# Shaping a minibinder for the RelE toxin

A tyrosine sits where a β-strand meets the neighboring helices of the target, the addiction module toxin RelE. Nonpolar side chains lie beside it, and charged ones, mostly basic, surround them.

Target sequence: MRVEYDPDFLKQLKKLDVRIRNRFKKVIIIFSKDPNNSVLNNHKLKDEWVGYRSIDVTNDYRAIYEEVKVGNETFAYFSAFGTHEELYSSIN

Starting minibinder, 77 residues: MSVEVKEVSKDENGNIYVDLELYDDNGDEYYDFSLKASLEELKESLKDFLFVFADVSEEEIDEVAKEAIELIKEKLQ

Structure prediction before any mutation:
């Protein structure tokens, strides 16, 4: 799976503890090879996040992406990173 | 470390799509990634990516980002 990053996604990663960033770096390698790897807990989101998917990075942190067509290719476009509470609080 | 700019395109809204390869000093792995940003945001997004994914100094980040932006602008010509 090819990966594309939103500027705000990268800004969020930059602000975080280096240990969380390092975990994401490991997770994204797994995702790129097999986005359906069970360790990722990759699943569709509902309600206000319809059209988005979530992967687990740590016990609390999630990376949110959508499948986006760029020309004739489909990318995983990562647009949000945060804890479960942060991501779902901002919806409510 | 070194960067290769593979593909660059621009859409009707001014979004720039760039495909990049990043080679580390170990030569065992490289990062293959894409960015979507306005031209104004592109340099900062690239620097943020390098900060997150590369273990290099801010001076090297600035140098690599500057080189990549020059290459991207050439491909947009």
């Amino acid at each position: 799976m090819r990966v594309e990053y939103d500027p705000d996604f990268l800004k969020q990663l930059k602000k975080l503890d280096v240990r969380i960033r390092n975990r994401f770096k490991k997770v994204i390698i797994i995702f790129s090879k097999d986005p359906n790897n069970s360790v990722l807990n990759n699943h569709k989101l509902k309600d206000e996040w319809v059209g988005y998917r979530s992967i687990d990075v740590t016990n609390d942190y999630r990376a949110i992406y959508e499948e986006v067509k760029v020309g004739n290719e489909t990318f995983a476009y990562f647009s949000a990173f945060g804890t479960h509470e942060e991501l779902y609080s901002s919806i409510n | 470390m070194s960067v290769e700019v593979k593909e660059v395109s621009k859409d009707e809204n001014g979004n720039i799509y760039v495909d990049l390869e990043l080679y580390d000093d170990n030569g065992d792995e490289y990062y293959d990634f894409s960015l979507k940003a306005s031209l104004e945001e592109l340099k900062e997004s690239l620097k943020d990516f390098l900060f997150v994914f590369a273990d290099v100094s801010e001076e090297e980040i600035d140098e690599v980002a500057k080189e990549a932006i020059e290459l991207i602008k050439e491909k947009l010509q």

All structures and outcomes here come from computed models of the complex, not from measurements.

At the start, binder S34 pairs its backbone with target V3 and that tyrosine, Y5, while binder D48, F49, F51, V52 and F53 meet the target's helices. Each step mutates the current lead, the best binder so far.

## Step 1: A37Q

What does A37Q do on the binder's third strand?

It is predicted to be deleterious. Glutamine rests against target P7, which alanine only grazes, but binder S34 loses its backbone hydrogen bonds to target V3 and Y5. The added bulk may disturb the strand pairing.

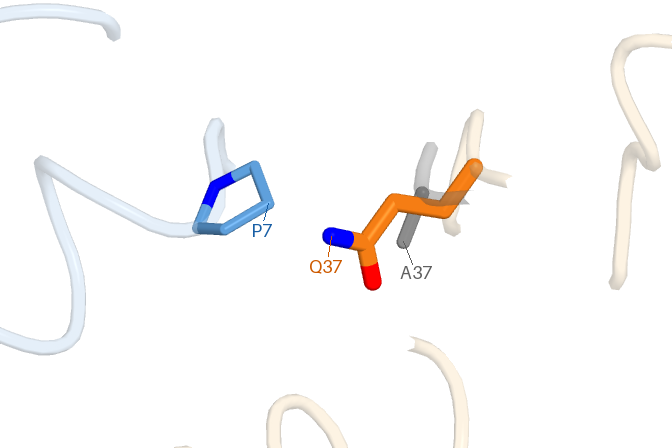
A37Q beside target P7, with the old side chain gray, the new one orange and target residues blue. In every panel, a dashed line is a polar contact in that particular model; the text follows the consensus of the predictions, so the two can differ.

## Step 2: A37K, F49V and F51E

How do A37K on the third strand and F49V and F51E on the first helix fare?

Together they are predicted to be strongly deleterious. Binder E51 adds a salt bridge to target K14, and K37 still only brushes target P7. Valine gives up phenylalanine's packing against target Y5 and L10, a plausible cost, though no mutation is isolated.

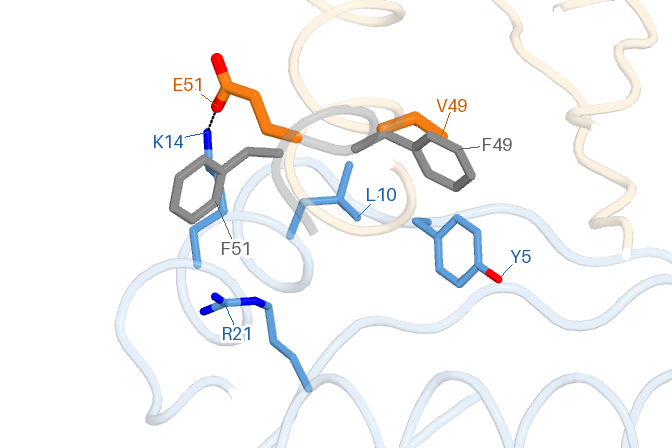
F51E and F49V with target Y5, L10, K14 and R21.

## Step 3: D48E

What if D48E lengthens an acid on the first helix?

The change is predicted to be strongly deleterious. Aspartate lies against target L10 and forms a salt bridge with K14. With glutamate, the binder cannot be placed reliably, so there are no new contacts to interpret.

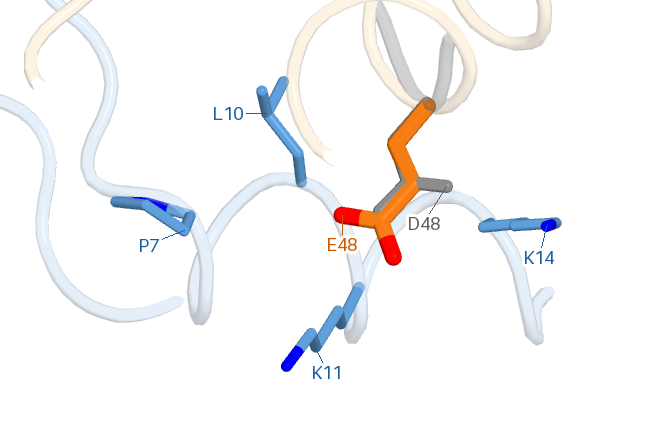
D48E with target P7, L10, K11 and K14.

## Step 4: D19Y

What comes of D19Y on the second strand?

This mutation is predicted to be beneficial and joins the current lead. Tyrosine lies against target R2, replacing aspartate's salt bridge, while binder E7 takes over the charge pairing and binder Y17 adds a hydrogen bond. The arginine seems to gain a packing surface while keeping polar partners.

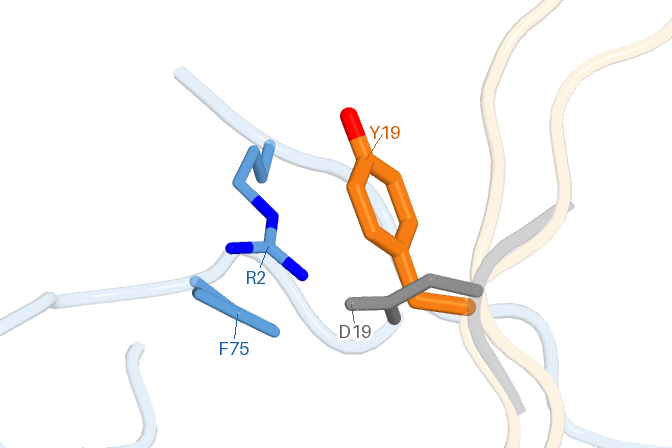
D19Y with target R2 and F75.

## Step 5: K36R

Does K36R, exchanging one base for another on the third strand, matter?

It is predicted to be beneficial and is carried forward. Lysine only skims target E4 and P7, whereas arginine forms a salt bridge with E4. Its longer reach and broad charged group probably suit that carboxylate.

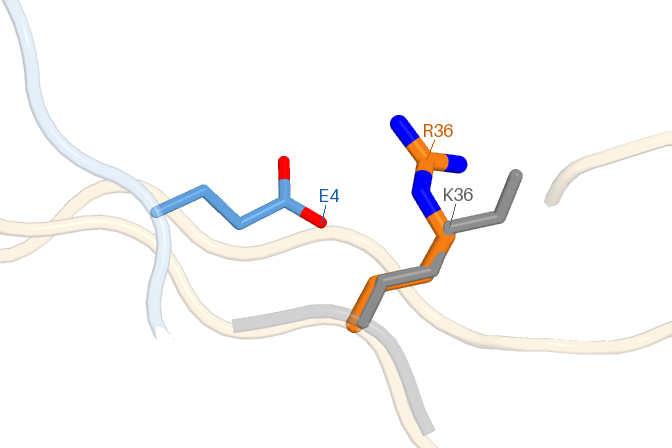
K36R with target E4.

## Step 6: F33W

What happens when F33W enlarges a ring on the third strand?

The effect is predicted to be neutral, so F33 stays. Tryptophan loses phenylalanine's contact with target Y5, and binder E7 loses its salt bridge. New packing of binder L35 and S45 against target P7 may compensate.

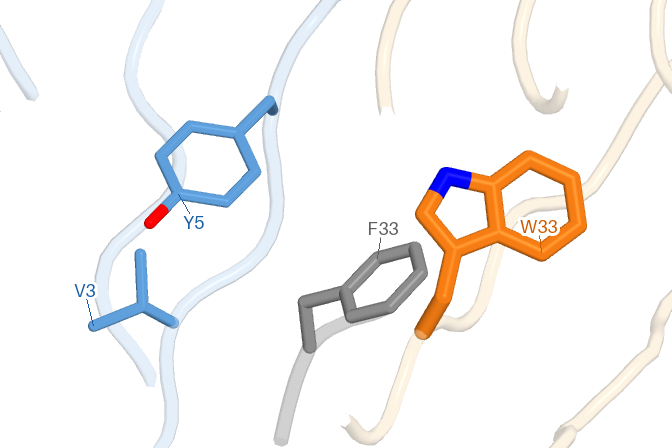
F33W with target V3 and Y5.

## Step 7: D48E

How does D48E behave with binder Y19 and R36 in place?

Again it is predicted to be strongly deleterious. Glutamate settles against target K11, and the salt bridge to target K14 disappears. Since the charge is unchanged, side-chain length is the likely cause.

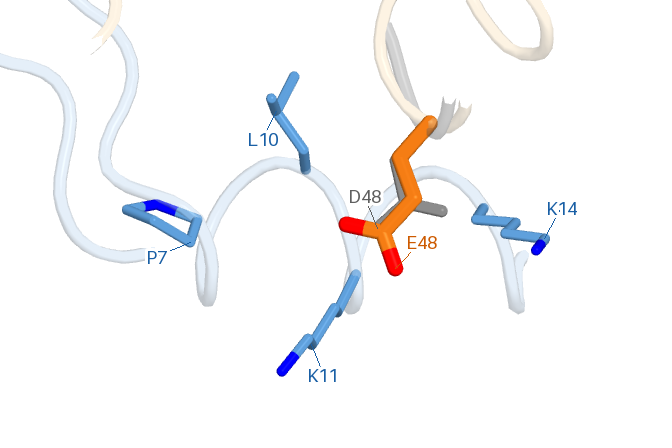
D48E among target P7, L10, K11 and K14.

## Step 8: S34N

What does S34N do where the two chains pair strands?

It is predicted to be deleterious. Asparagine keeps the backbone pairing, adds hydrogen bonds to target R2 and V3, and reaches target F75. These richer contacts do not explain the result.

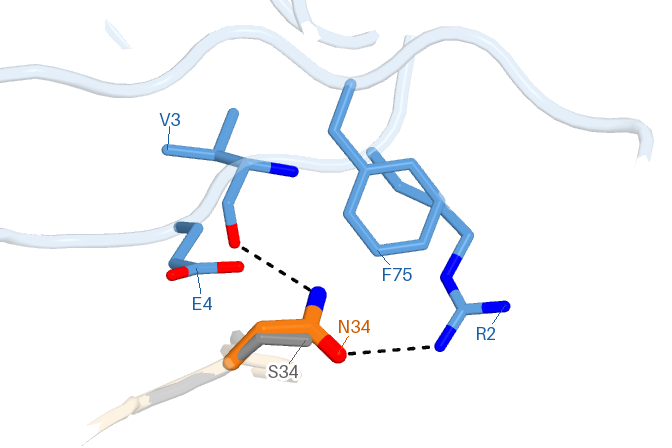
S34N with target R2, V3, E4 and F75.

## Step 9: L35K

What if L35K puts a charge on the third strand?

The lysine is predicted to be highly deleterious. It forms a salt bridge with target E4, which leucine hardly reaches, but binder F33 leaves target Y5 and binder S34 loses its backbone bond to target V3. Leucine may help hold this strand in position.

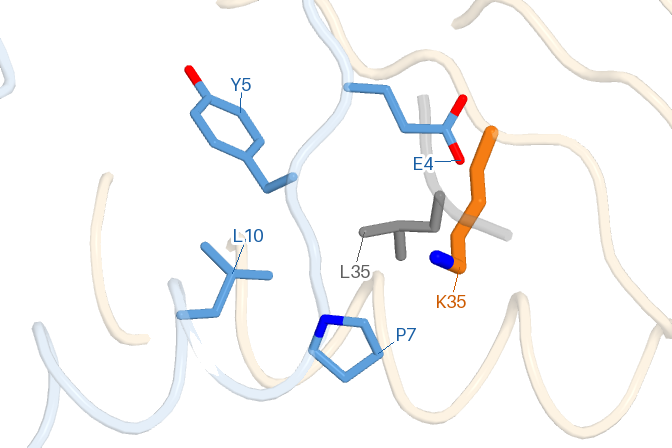
L35K with target E4, Y5, P7 and L10.

## Step 10: Y19V, S34V and D48E

How do Y19V, S34V and D48E act together across sheet and helix?

The combination is predicted to be strongly deleterious. Binder V19 still meets target R2, but V34 lacks the backbone bond to target Y5, and E48 trades the salt bridge for packing against target L10 and K11. D48E does comparable harm alone, so the valines' share is unclear.

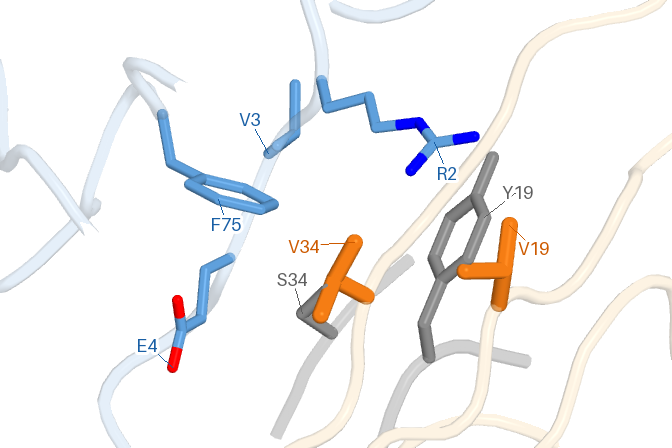
S34V and Y19V with target R2, V3, E4 and F75.

## Step 11: E7R

What follows when E7R reverses a charge on the first strand?

The reversal is predicted to be deleterious. The salt bridge to target R2 is lost, and the new arginine finds no lasting partner on the target, as might be expected when like charges meet.

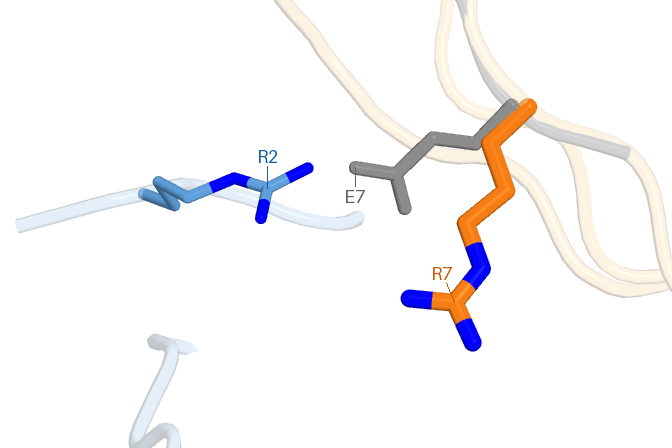
E7R with target R2.

## Step 12: F33Y

What does the hydroxyl added by F33Y do?

It is predicted to be deleterious. Like tryptophan, tyrosine loses contact with target Y5, and binder S34 loses its backbone bond to target V3. The contacts do not clearly explain why tyrosine is the less tolerated ring.

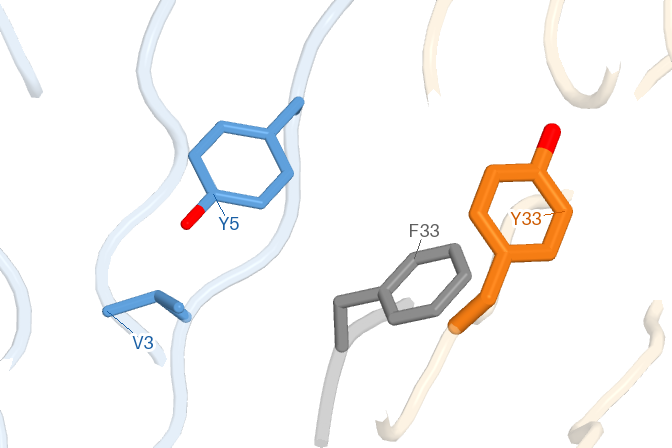
F33Y with target V3 and Y5.

## Step 13: D48G

What happens with D48G in the first helix?

Glycine is predicted to be strongly deleterious. The salt bridge to target K14 goes, and binder V52 separates from target K14 and R21. Taken with D48E, this suggests that both aspartate's charge and its reach matter.

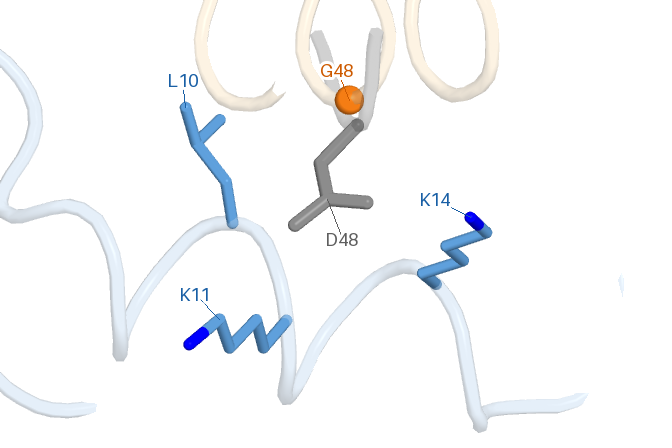
D48G with target L10, K11 and K14.

## Step 14: S38P, S45V and A54S

What do S38P and A54S in loops and S45V on the first helix bring?

The set is predicted to be beneficial, and all three enter the current lead. Binder V45 sits against target P7, which serine only grazes. Binder P38 makes no lasting target contact, S54 skims target K25, and F53 loses a backbone hydrogen bond to that lysine. Nonpolar packing against the target's proline may help, but the credit cannot be divided.

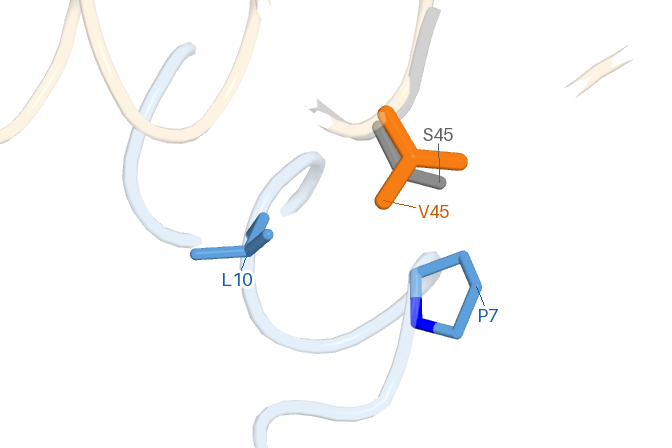
S45V with target P7 and L10.

## Step 15: V8A, N15K and V45T

Do V8A and N15K in the sheet and V45T on the helix change anything?

They are predicted to be neutral and are not kept. Binder positions 8 and 15 have no stable target contact before or after. Threonine, similar to valine in shape, preserves the packing against target P7.

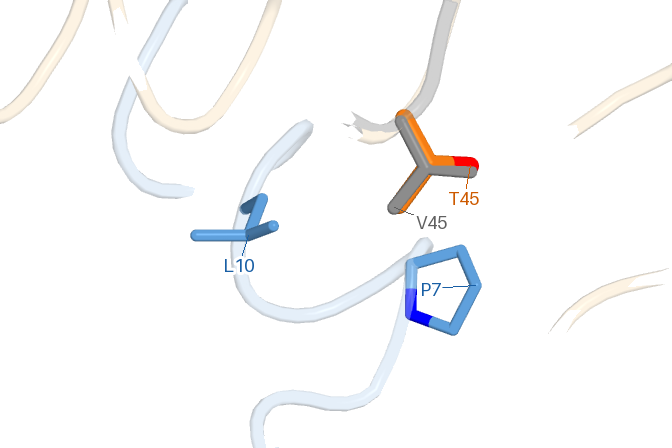
V45T with target P7 and L10.

## Step 16: R36Y, F51E and F53L

How does the interface respond to R36Y, F51E and F53L?

This trio is predicted to be severely deleterious, and no reliable complex emerges. In the current lead, R36 pairs with target E4, F51 covers target K14 and R21, and F53 nestles among target Y5, F24, K25 and I28. Any of the replacements could be responsible.

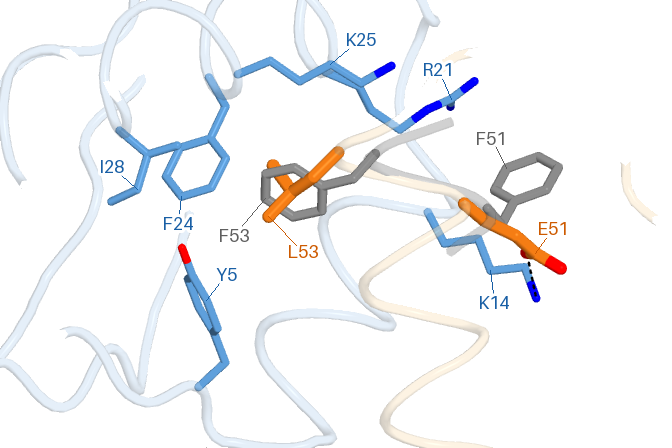
F53L and F51E with target Y5, K14, R21, F24, K25 and I28.

## Step 17: Y31K

What is the effect of Y31K on the third strand?

It is predicted to be deleterious. Tyrosine lies across target K25, I28 and I29, while lysine only brushes the isoleucines. A new salt bridge from binder D55 to target K25 apparently cannot make up for the ring.

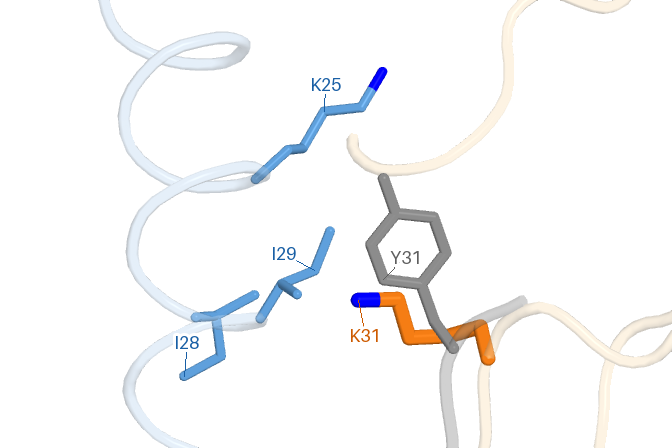
Y31K with target K25, I28 and I29.

## Step 18: S34N, F53I and S54D

What results from S34N, F53I and S54D, spanning strand, helix and loop?

Jointly they are predicted to be strongly deleterious. Binder N34 again adds hydrogen bonds, and D54, like serine, only skims target K25. Isoleucine keeps that lysine but loses target Y5, F24 and I28. S34N alone costs less, so the missing ring probably contributes, although S54D may too.

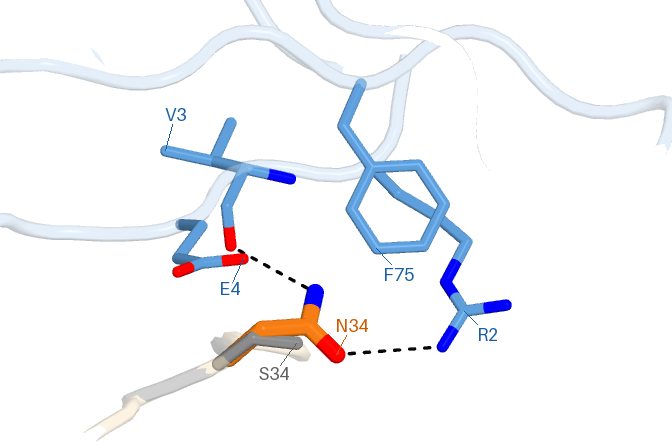
S34N with target R2, V3, E4 and F75.

## The resulting design

The best design is the lead from step 14, carrying D19Y, K36R, S38P, S45V and A54S. Its interface is confidently modelled and predicted to be far better than the starting one.

Final sequence: MSVEVKEVSKDENGNIYVYLELYDDNGDEYYDFSLRAPLEELKEVLKDFLFVFSDVSEEEIDEVAKEAIELIKEKLQ

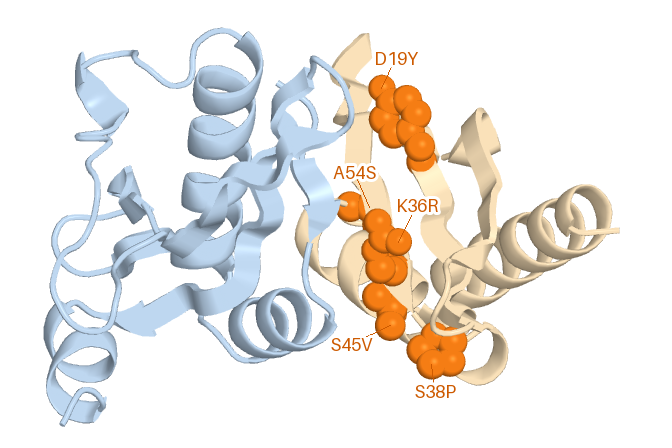
The final complex, with the target pale blue, the binder pale orange and side chains that differ from the start as orange spheres.

## What does RelE want from a binder?

Along the target's strand, the predictions favor backbone pairing from a serine at binder position 34 to target V3 and Y5, flanked by binder F33 and L35. They also favor an arginine at 36 for target E4, and an acid at 7 with a tyrosine at 19 for target R2.

Against the helices, they favor aspartate at binder position 48 for target K14, and valine or similarly shaped threonine at 45 for target P7. Binder Y31, F49, F51, V52 and F53 supply broad, largely aromatic packing, though only Y31 is tested alone.

The predictions argue against lengthening or removing the binder's D48 side chain, placing positive charge at 7, 31 or 35, enlarging positions 34 or 37 and, less certainly, shrinking the helix's phenylalanines. A new salt bridge or hydrogen bond is not expected to pay off if it costs strand pairing or aromatic packing.